# Fitting a minibinder to the strands and helices of ZapA

ZapA is a bacterial cell division protein, and our target is a version from Bacillota, possibly just one domain of it. The binding site combines an exposed strand edge with a neighbouring helical surface, partly hydrophobic and partly charged.

Target sequence: MNRVRIEVYGSRYVISTPEDESYVRGLAKSLDEQLRSLLENNSGLTLNDALVLCAINFEDAYKKSEASADHMRGQLTDYLEDAARARIELEESKREIERLTRQLELLEKGEHE

The starting minibinder, 77 residues long: SSVTISFDGDIEIEGEDDNEALLALVLFLLIMPRSGNEDKSIKFLRNFLRKVDPDSDAAKIARAALRSILERRRRSS

Backbone model:
Amino acid sequence: MNRVRIEVYGSRYVISTPEDESYVRGLAKSLDEQLRSLLENNSGLTLNDALVLCAINFEDAYKKSEASADHMRGQLTDYLEDAARARIELEESKREIERLTRQLELLEKGEHE
Amino acid sequence: SSVTISFDGDIEIEGEDDNEALLALVLFLLIMPRSGNEDKSIKFLRNFLRKVDPDSDAAKIARAALRSILERRRRSS
């Protein structure tokens, strides 16, 4: 666990996290910039309003990322099932080719005798 | 004053500023890698909800975030 000291919009925070310190500081800087931009560009917006908007944005991003991961997991499962089926079909075809080859060899042998 | 956020689920909020609590939640939502840390995320959000006004915007958002984690867990089991 890393203890990372950050400041966002004048408030100080200590974050205990397994994440890399520079990553955490980068996210904090990005959040500070977003908050300042929202408040500077929207004179009627309170800090509470800006924070609610950020929270909704981050929760929405999380939900969308989870939905995308679930979709990709479903695609991978489908591809693995298709690959397994194709492998079974290939082995069945190989066995049938071997069977037919033996039949032809026996018929050819019988024709020469 | 300072606020301590621990991904082990601890949170210390010094003072009565509602905006400090909400910003702490925003930082958690931004920084916490919730995938793979569902138990710690659930612990953090439950501890957070004990410390804030249940009718606050922070509480409403925290409950929504908690529901998202619990719904994902249900689909995975």

The binder pairs its first strand with the target's strand edge and lays its first and third helices alongside. Each mutant is built from, and compared with, the best design so far, called the reference. Every structure and outcome here is a computed prediction, with no binding measurements behind it.

## The first helix and the strand edge

What does I31V do? Binder I31 sits at the end of the first helix, against target V24 and L27.

Prediction: The mutant comes out far behind. It has no reliable modelled placement, so contacts cannot explain the result. Valine is one carbon smaller and may leave this hydrophobic patch underfilled.

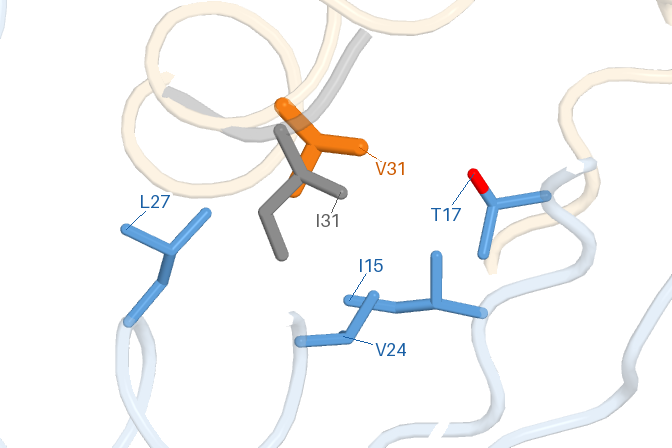
I31V, with the old side chain in gray, the new one in orange, and target I15, T17, V24 and L27 in blue. Dashes in these pictures mark polar contacts in a single prediction; the text follows the consensus of the predictions, so the two can differ.

How does L23Q fare? Binder L23, earlier in the same helix, rests against target V8, Y13 and L51.

Prediction: It underperforms by a wide margin in silico. Glutamine hydrogen-bonds to target Y13 but loses V8, and the backbone of binder E20 loses its own hydrogen bond to that tyrosine. The new bond is probably poor compensation for leucine's hydrophobic fit.

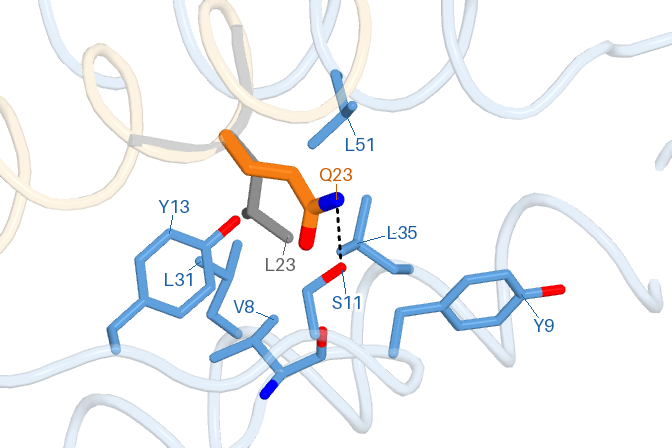
L23Q among target V8, Y13, L31 and L51.

What about L30N? Binder L30, also in the first helix, touches target L27, L31 and F58.

Prediction: The predicted effect is negative. Of those partners, asparagine keeps only F58, while binder L22 picks up target N48. The short, polar side chain seems unable to reach either leucine.

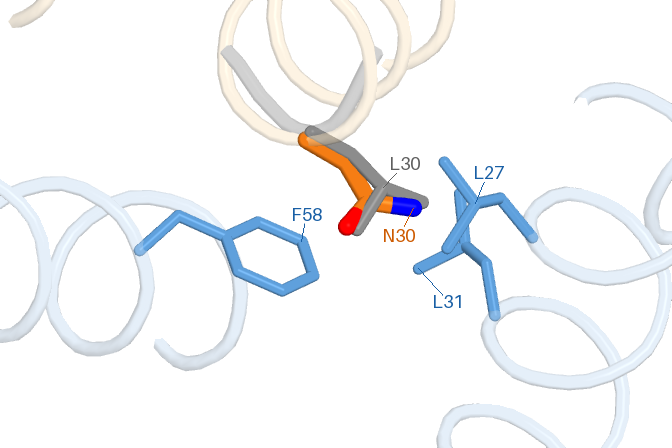
L30N beside target L27, L31 and F58.

What happens when V3E and I31L come together? Binder V3 forms backbone hydrogen bonds with target R12 and V14 and touches Y13, while binder I31 meets target V24 and L27.

Prediction: The pair falls far behind, with no dependable model of the complex. A charge could disturb the strand's packing, or leucine could be the wrong shape for position 31, but the two cannot be separated here.

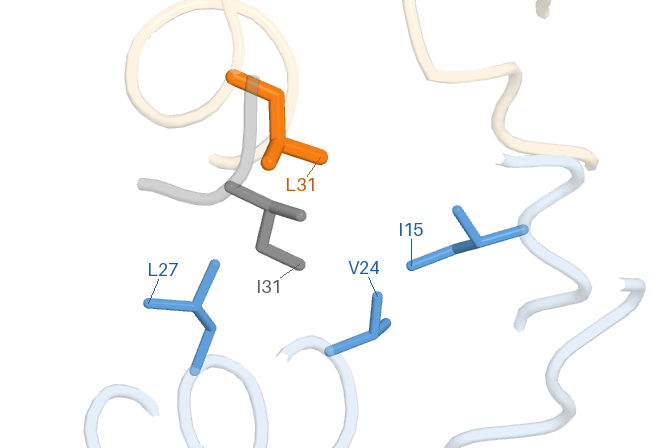
I31L near target I15, V24 and L27.

How does the strand respond to I5L? Binder I5 pairs with target V14 and S16 through backbone hydrogen bonds.

Prediction: The mutant comes out about level, and the reference stays. Leucine keeps those bonds and touches target I15, and binder V26 gains target C54. A position that works through its backbone can plausibly accept either side chain.

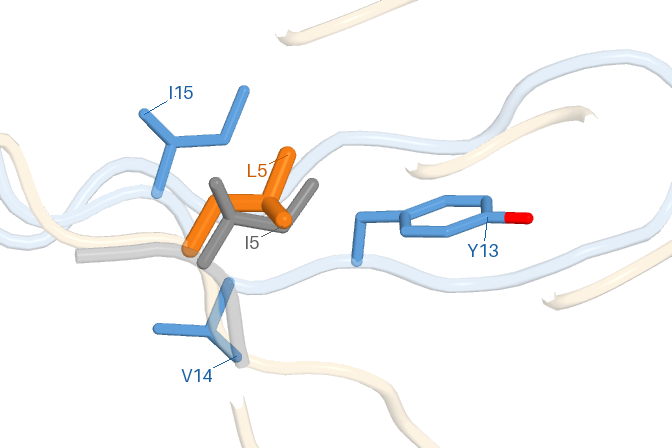
I5L alongside target Y13, V14 and I15.

## The charged patch and the neighbouring helix contacts

What does R72A do? Binder R72, in the third helix, forms a salt bridge with target E66 and lies close to target R73.

Prediction: It outperforms in silico and becomes the reference. Alanine still touches target E66, while binder L22 gains target N48 and binder I69 gains target Y62. Removing the repulsion between two arginines may be worth more than the salt bridge.

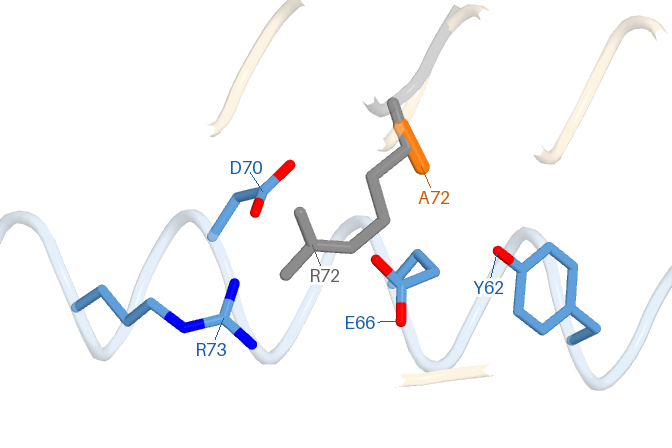
R72A facing target Y62, E66, D70 and R73.

How about L23I? The binder's leucine contacts target V8, Y13 and L51, and isoleucine is its isomer.

Prediction: This mutant comes out behind. As with glutamine, the contact with target V8 disappears, along with the hydrogen bond from binder E20 to target Y13. That suggests the position needs leucine's shape as well as its hydrophobicity.

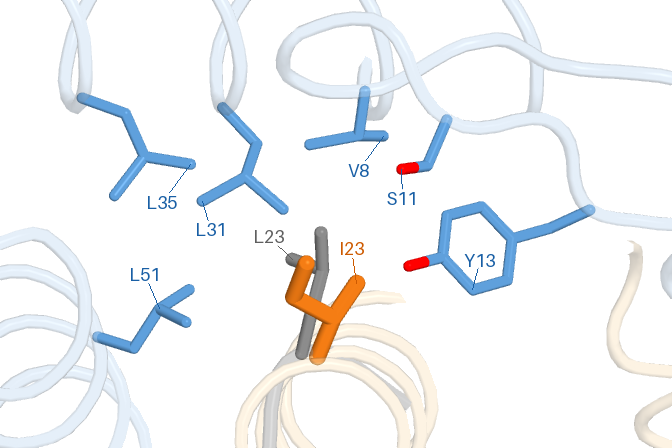
L23I among target V8, Y13, L31 and L51.

What follows from R34A with D57E? Binder R34, in the loop after the first helix, forms a salt bridge with target E59 and leans on Y62. Binder D57, in the third helix, touches target V52.

Prediction: The predicted effect is strongly negative, and the binder finds no trustworthy placement. Losing the salt bridge is a plausible cause, though the longer acid at position 57 could also contribute.

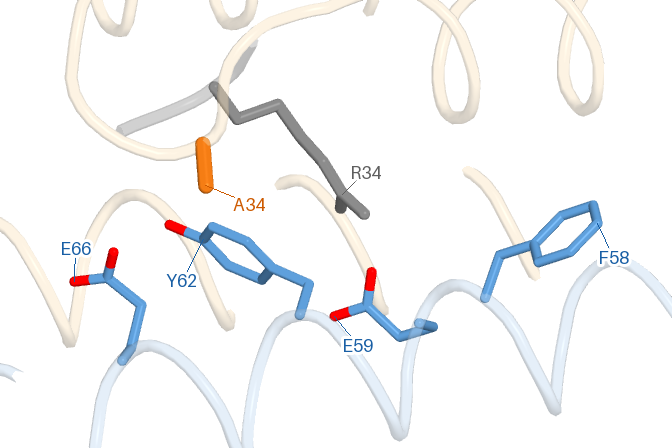
R34A overlaid on the reference pose, with target F58, E59, Y62 and E66.

And V26I with D57N? Binder V26, midway along the first helix, sits among target L31, L51, A55 and F58, and binder D57 meets target V52.

Prediction: The combination underperforms in silico. Isoleucine keeps valine's partners, and binder N57, D18 and N19 gain hydrogen bonds to target N48. However, binder L22, L29 and I61 part from target N48, A55 and V52, respectively. The added polar bonds apparently do not make up for the lost packing.

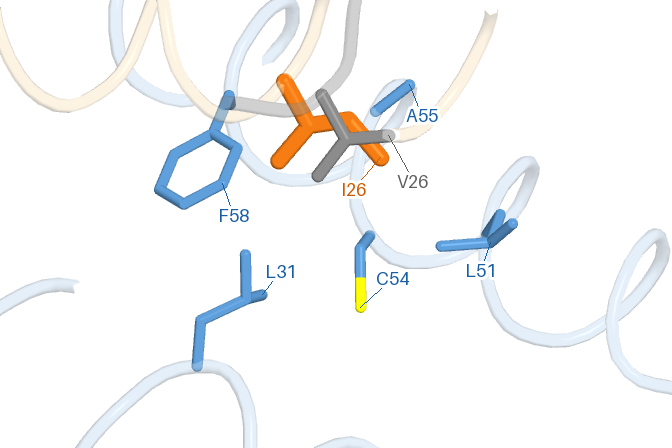
V26I surrounded by target L31, L51, C54, A55 and F58.

How do R34E and A72S fare together? Binder R34 pairs with target E59 and touches Y62, while binder A72 rests on target E66.

Prediction: They come out far behind, with no convincing bound arrangement. Glutamate would face a like charge in target E59. Both mutants lacking binder R34 do very poorly, which points to that arginine, although neither changes it alone.

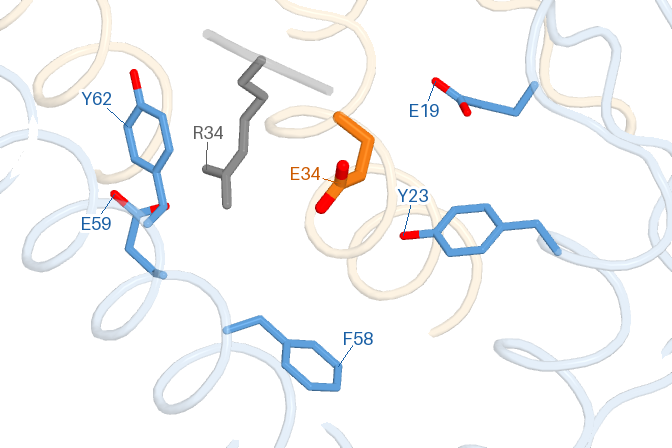
R34E overlaid on the reference pose, with target F58, E59 and Y62.

What does S68R do? Binder S68, in the third helix, hydrogen-bonds to target E59 and touches Y62.

Prediction: The predicted effect is large and negative. Arginine forms a salt bridge with target E59 and reaches K63 and E66. Despite some gains along the first helix, binder R34 loses its salt bridge and its contact with target Y62, and binder I31 loses target L27. The bulky newcomer may unsettle the surrounding fit.

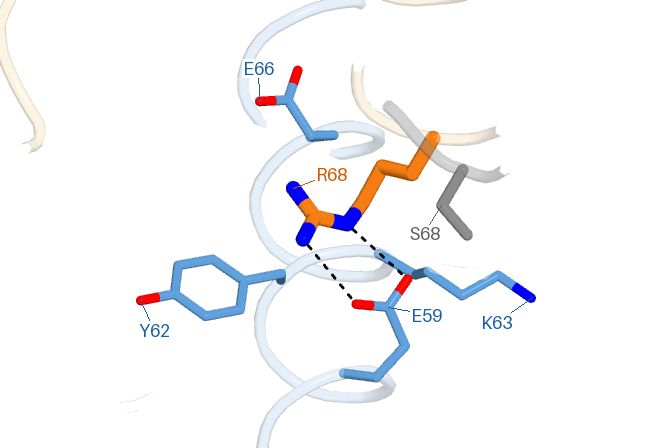
S68R facing target E59, Y62, K63 and E66.

## The hydrophobic face and its rim

What about S2E with L22F? Binder S2, just before the strand, only grazes target R12. Binder L22, in the first helix, touches target N48 and L51.

Prediction: The pair comes out ahead, and both mutations join R72A in the reference. Glutamate forms a salt bridge with target R5 and touches V14, while phenylalanine keeps leucine's partners and adds target V52. Binder E20 and A24 settle against target Y13, and binder L27 reaches target V8, though binder V26 loses target A55. Charge pairing, the larger ring or both could be responsible.

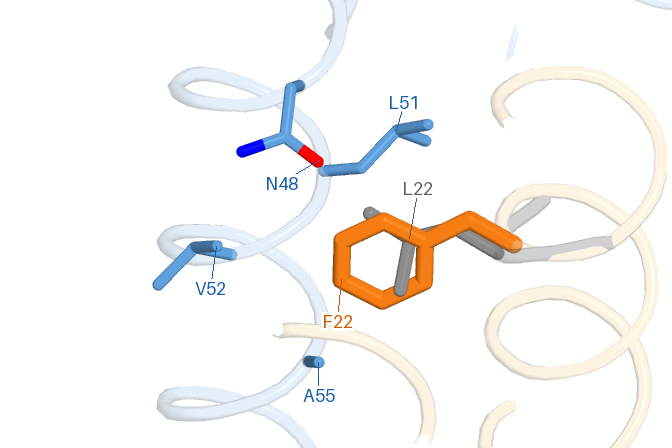
L22F beside target N48, L51, V52 and A55.

How does V26I behave alone? Binder V26 now touches target L31, L51 and F58.

Prediction: It underperforms in silico. Isoleucine gains target C54 and A55 but gives up F58. Binder L29 loses target A55, as in the earlier mutant containing V26I, so the extra carbon may crowd the neighbouring packing.

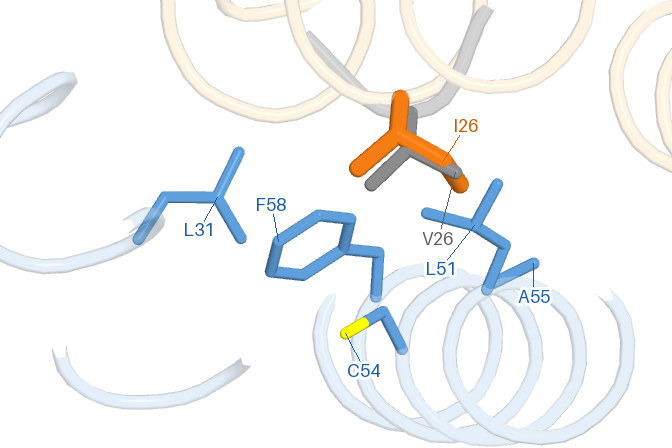
V26I among target L31, L51, C54, A55 and F58.

What does S68R do in this reference? Binder S68 still hydrogen-bonds to target E59 and touches Y62.

Prediction: Again it comes out far behind, despite a salt bridge to target E59. Some contacts appear elsewhere, but binder F7, L29 and L30 lose target P18, A55 and L31, respectively. Binder R34 keeps its contacts this time, so excess bulk is a likelier common explanation than competition between the arginines.

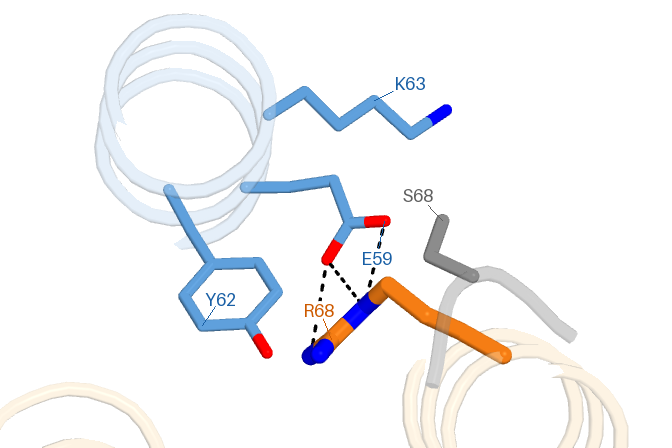
S68R near target E59, Y62 and K63.

How does L30Q fare? Binder L30 lies against target L27, L31 and F58.

Prediction: The predicted effect is roughly neutral, and leucine stays. Glutamine loses target L31 but keeps L27 and F58, adding a hydrogen bond to the backbone of target L27. It is one carbon longer than asparagine, which suggests that a polar residue is tolerable here if it reaches far enough.

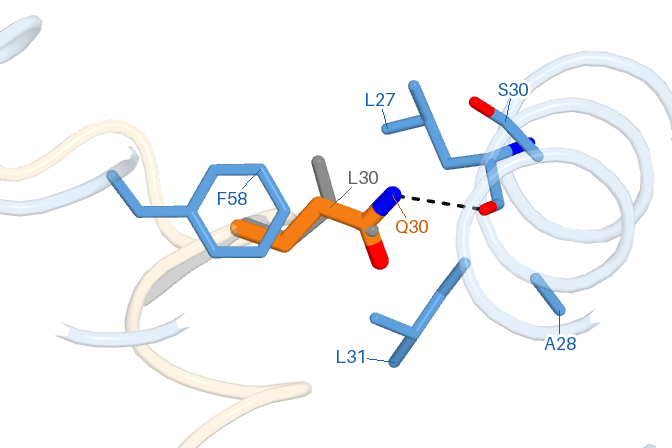
L30Q beside target L27, A28, S30, L31 and F58.

What happens with N19D? Binder N19, near the start of the first helix, touches target L47.

Prediction: It performs about the same in silico and is not carried forward. Aspartate keeps that contact, probably because it is similar in size and its charge need not be buried.

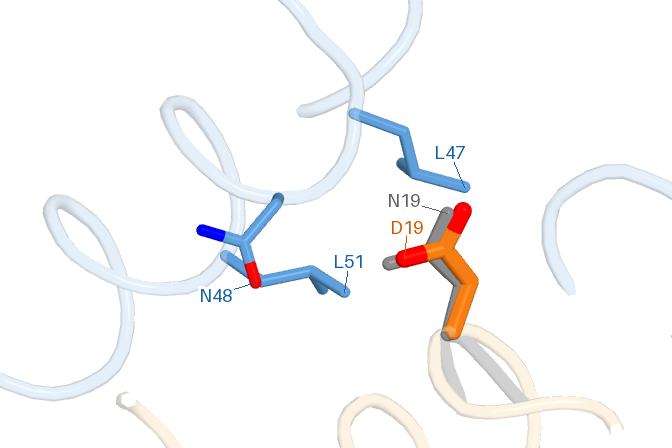
N19D near target L47, N48 and L51.

And L29I with R75K? Binder L29, in the first helix, rests on target A55 and F58. Binder R75, in the third, forms a salt bridge with target D70.

Prediction: The predicted effect is negative. Isoleucine keeps only target F58, lysine makes no lasting contact, and binder I69 loses target Y62. Isoleucine's branching close to the backbone and lysine's shorter reach are both possible causes.

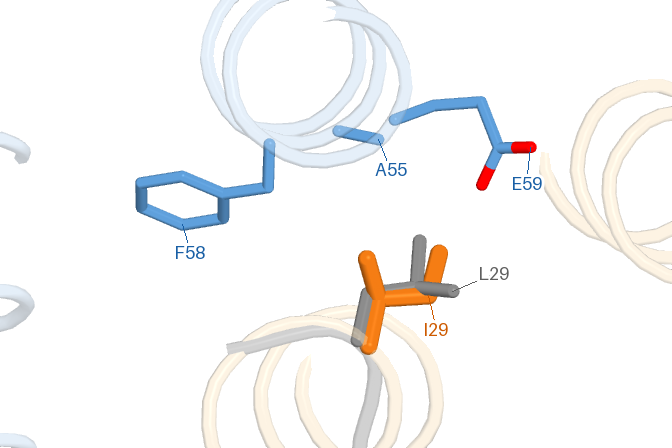
L29I beside target A55, F58 and E59.

## The whole interface

The best design carries S2E, L22F and R72A. It comes out far ahead of the starting design in the prediction, with a confidently modelled interface.

Final sequence: SEVTISFDGDIEIEGEDDNEAFLALVLFLLIMPRSGNEDKSIKFLRNFLRKVDPDSDAAKIARAALRSILEARRRSS

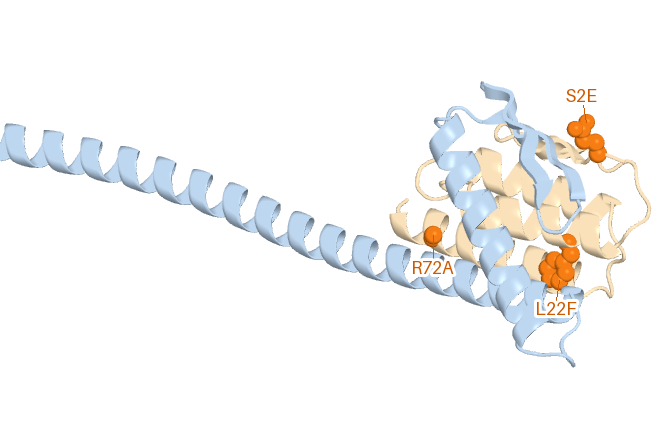
The final complex, with the target in pale blue, the binder in pale orange, and side chains that differ from the start as orange spheres.

The predictions favor a binder whose V3, I5 and F7 pair through their backbones with the target's strand edge, beside a closely fitted hydrophobic helix. On that helix they prefer leucine at 23, valine at 26 and isoleucine at 31, where even conservative swaps fall behind. Binder position 30 accepts leucine or glutamine, while 5 and 19 tolerate the close relatives tried. Phenylalanine at 22 and glutamate at 2 are favored as a pair.

At the charged patch, the predictions favor small side chains, serine at binder position 68 and alanine at 72, over arginine. They also support keeping binder R34 opposite target E59, binder R75 opposite target D70 and binder L29 against target A55, though that evidence comes from double mutants. They argue against shortening the hydrophobic side chains at 30 and 31, placing a positive charge beside target R73, and adding hydrogen bonds or salt bridges at the expense of existing packing.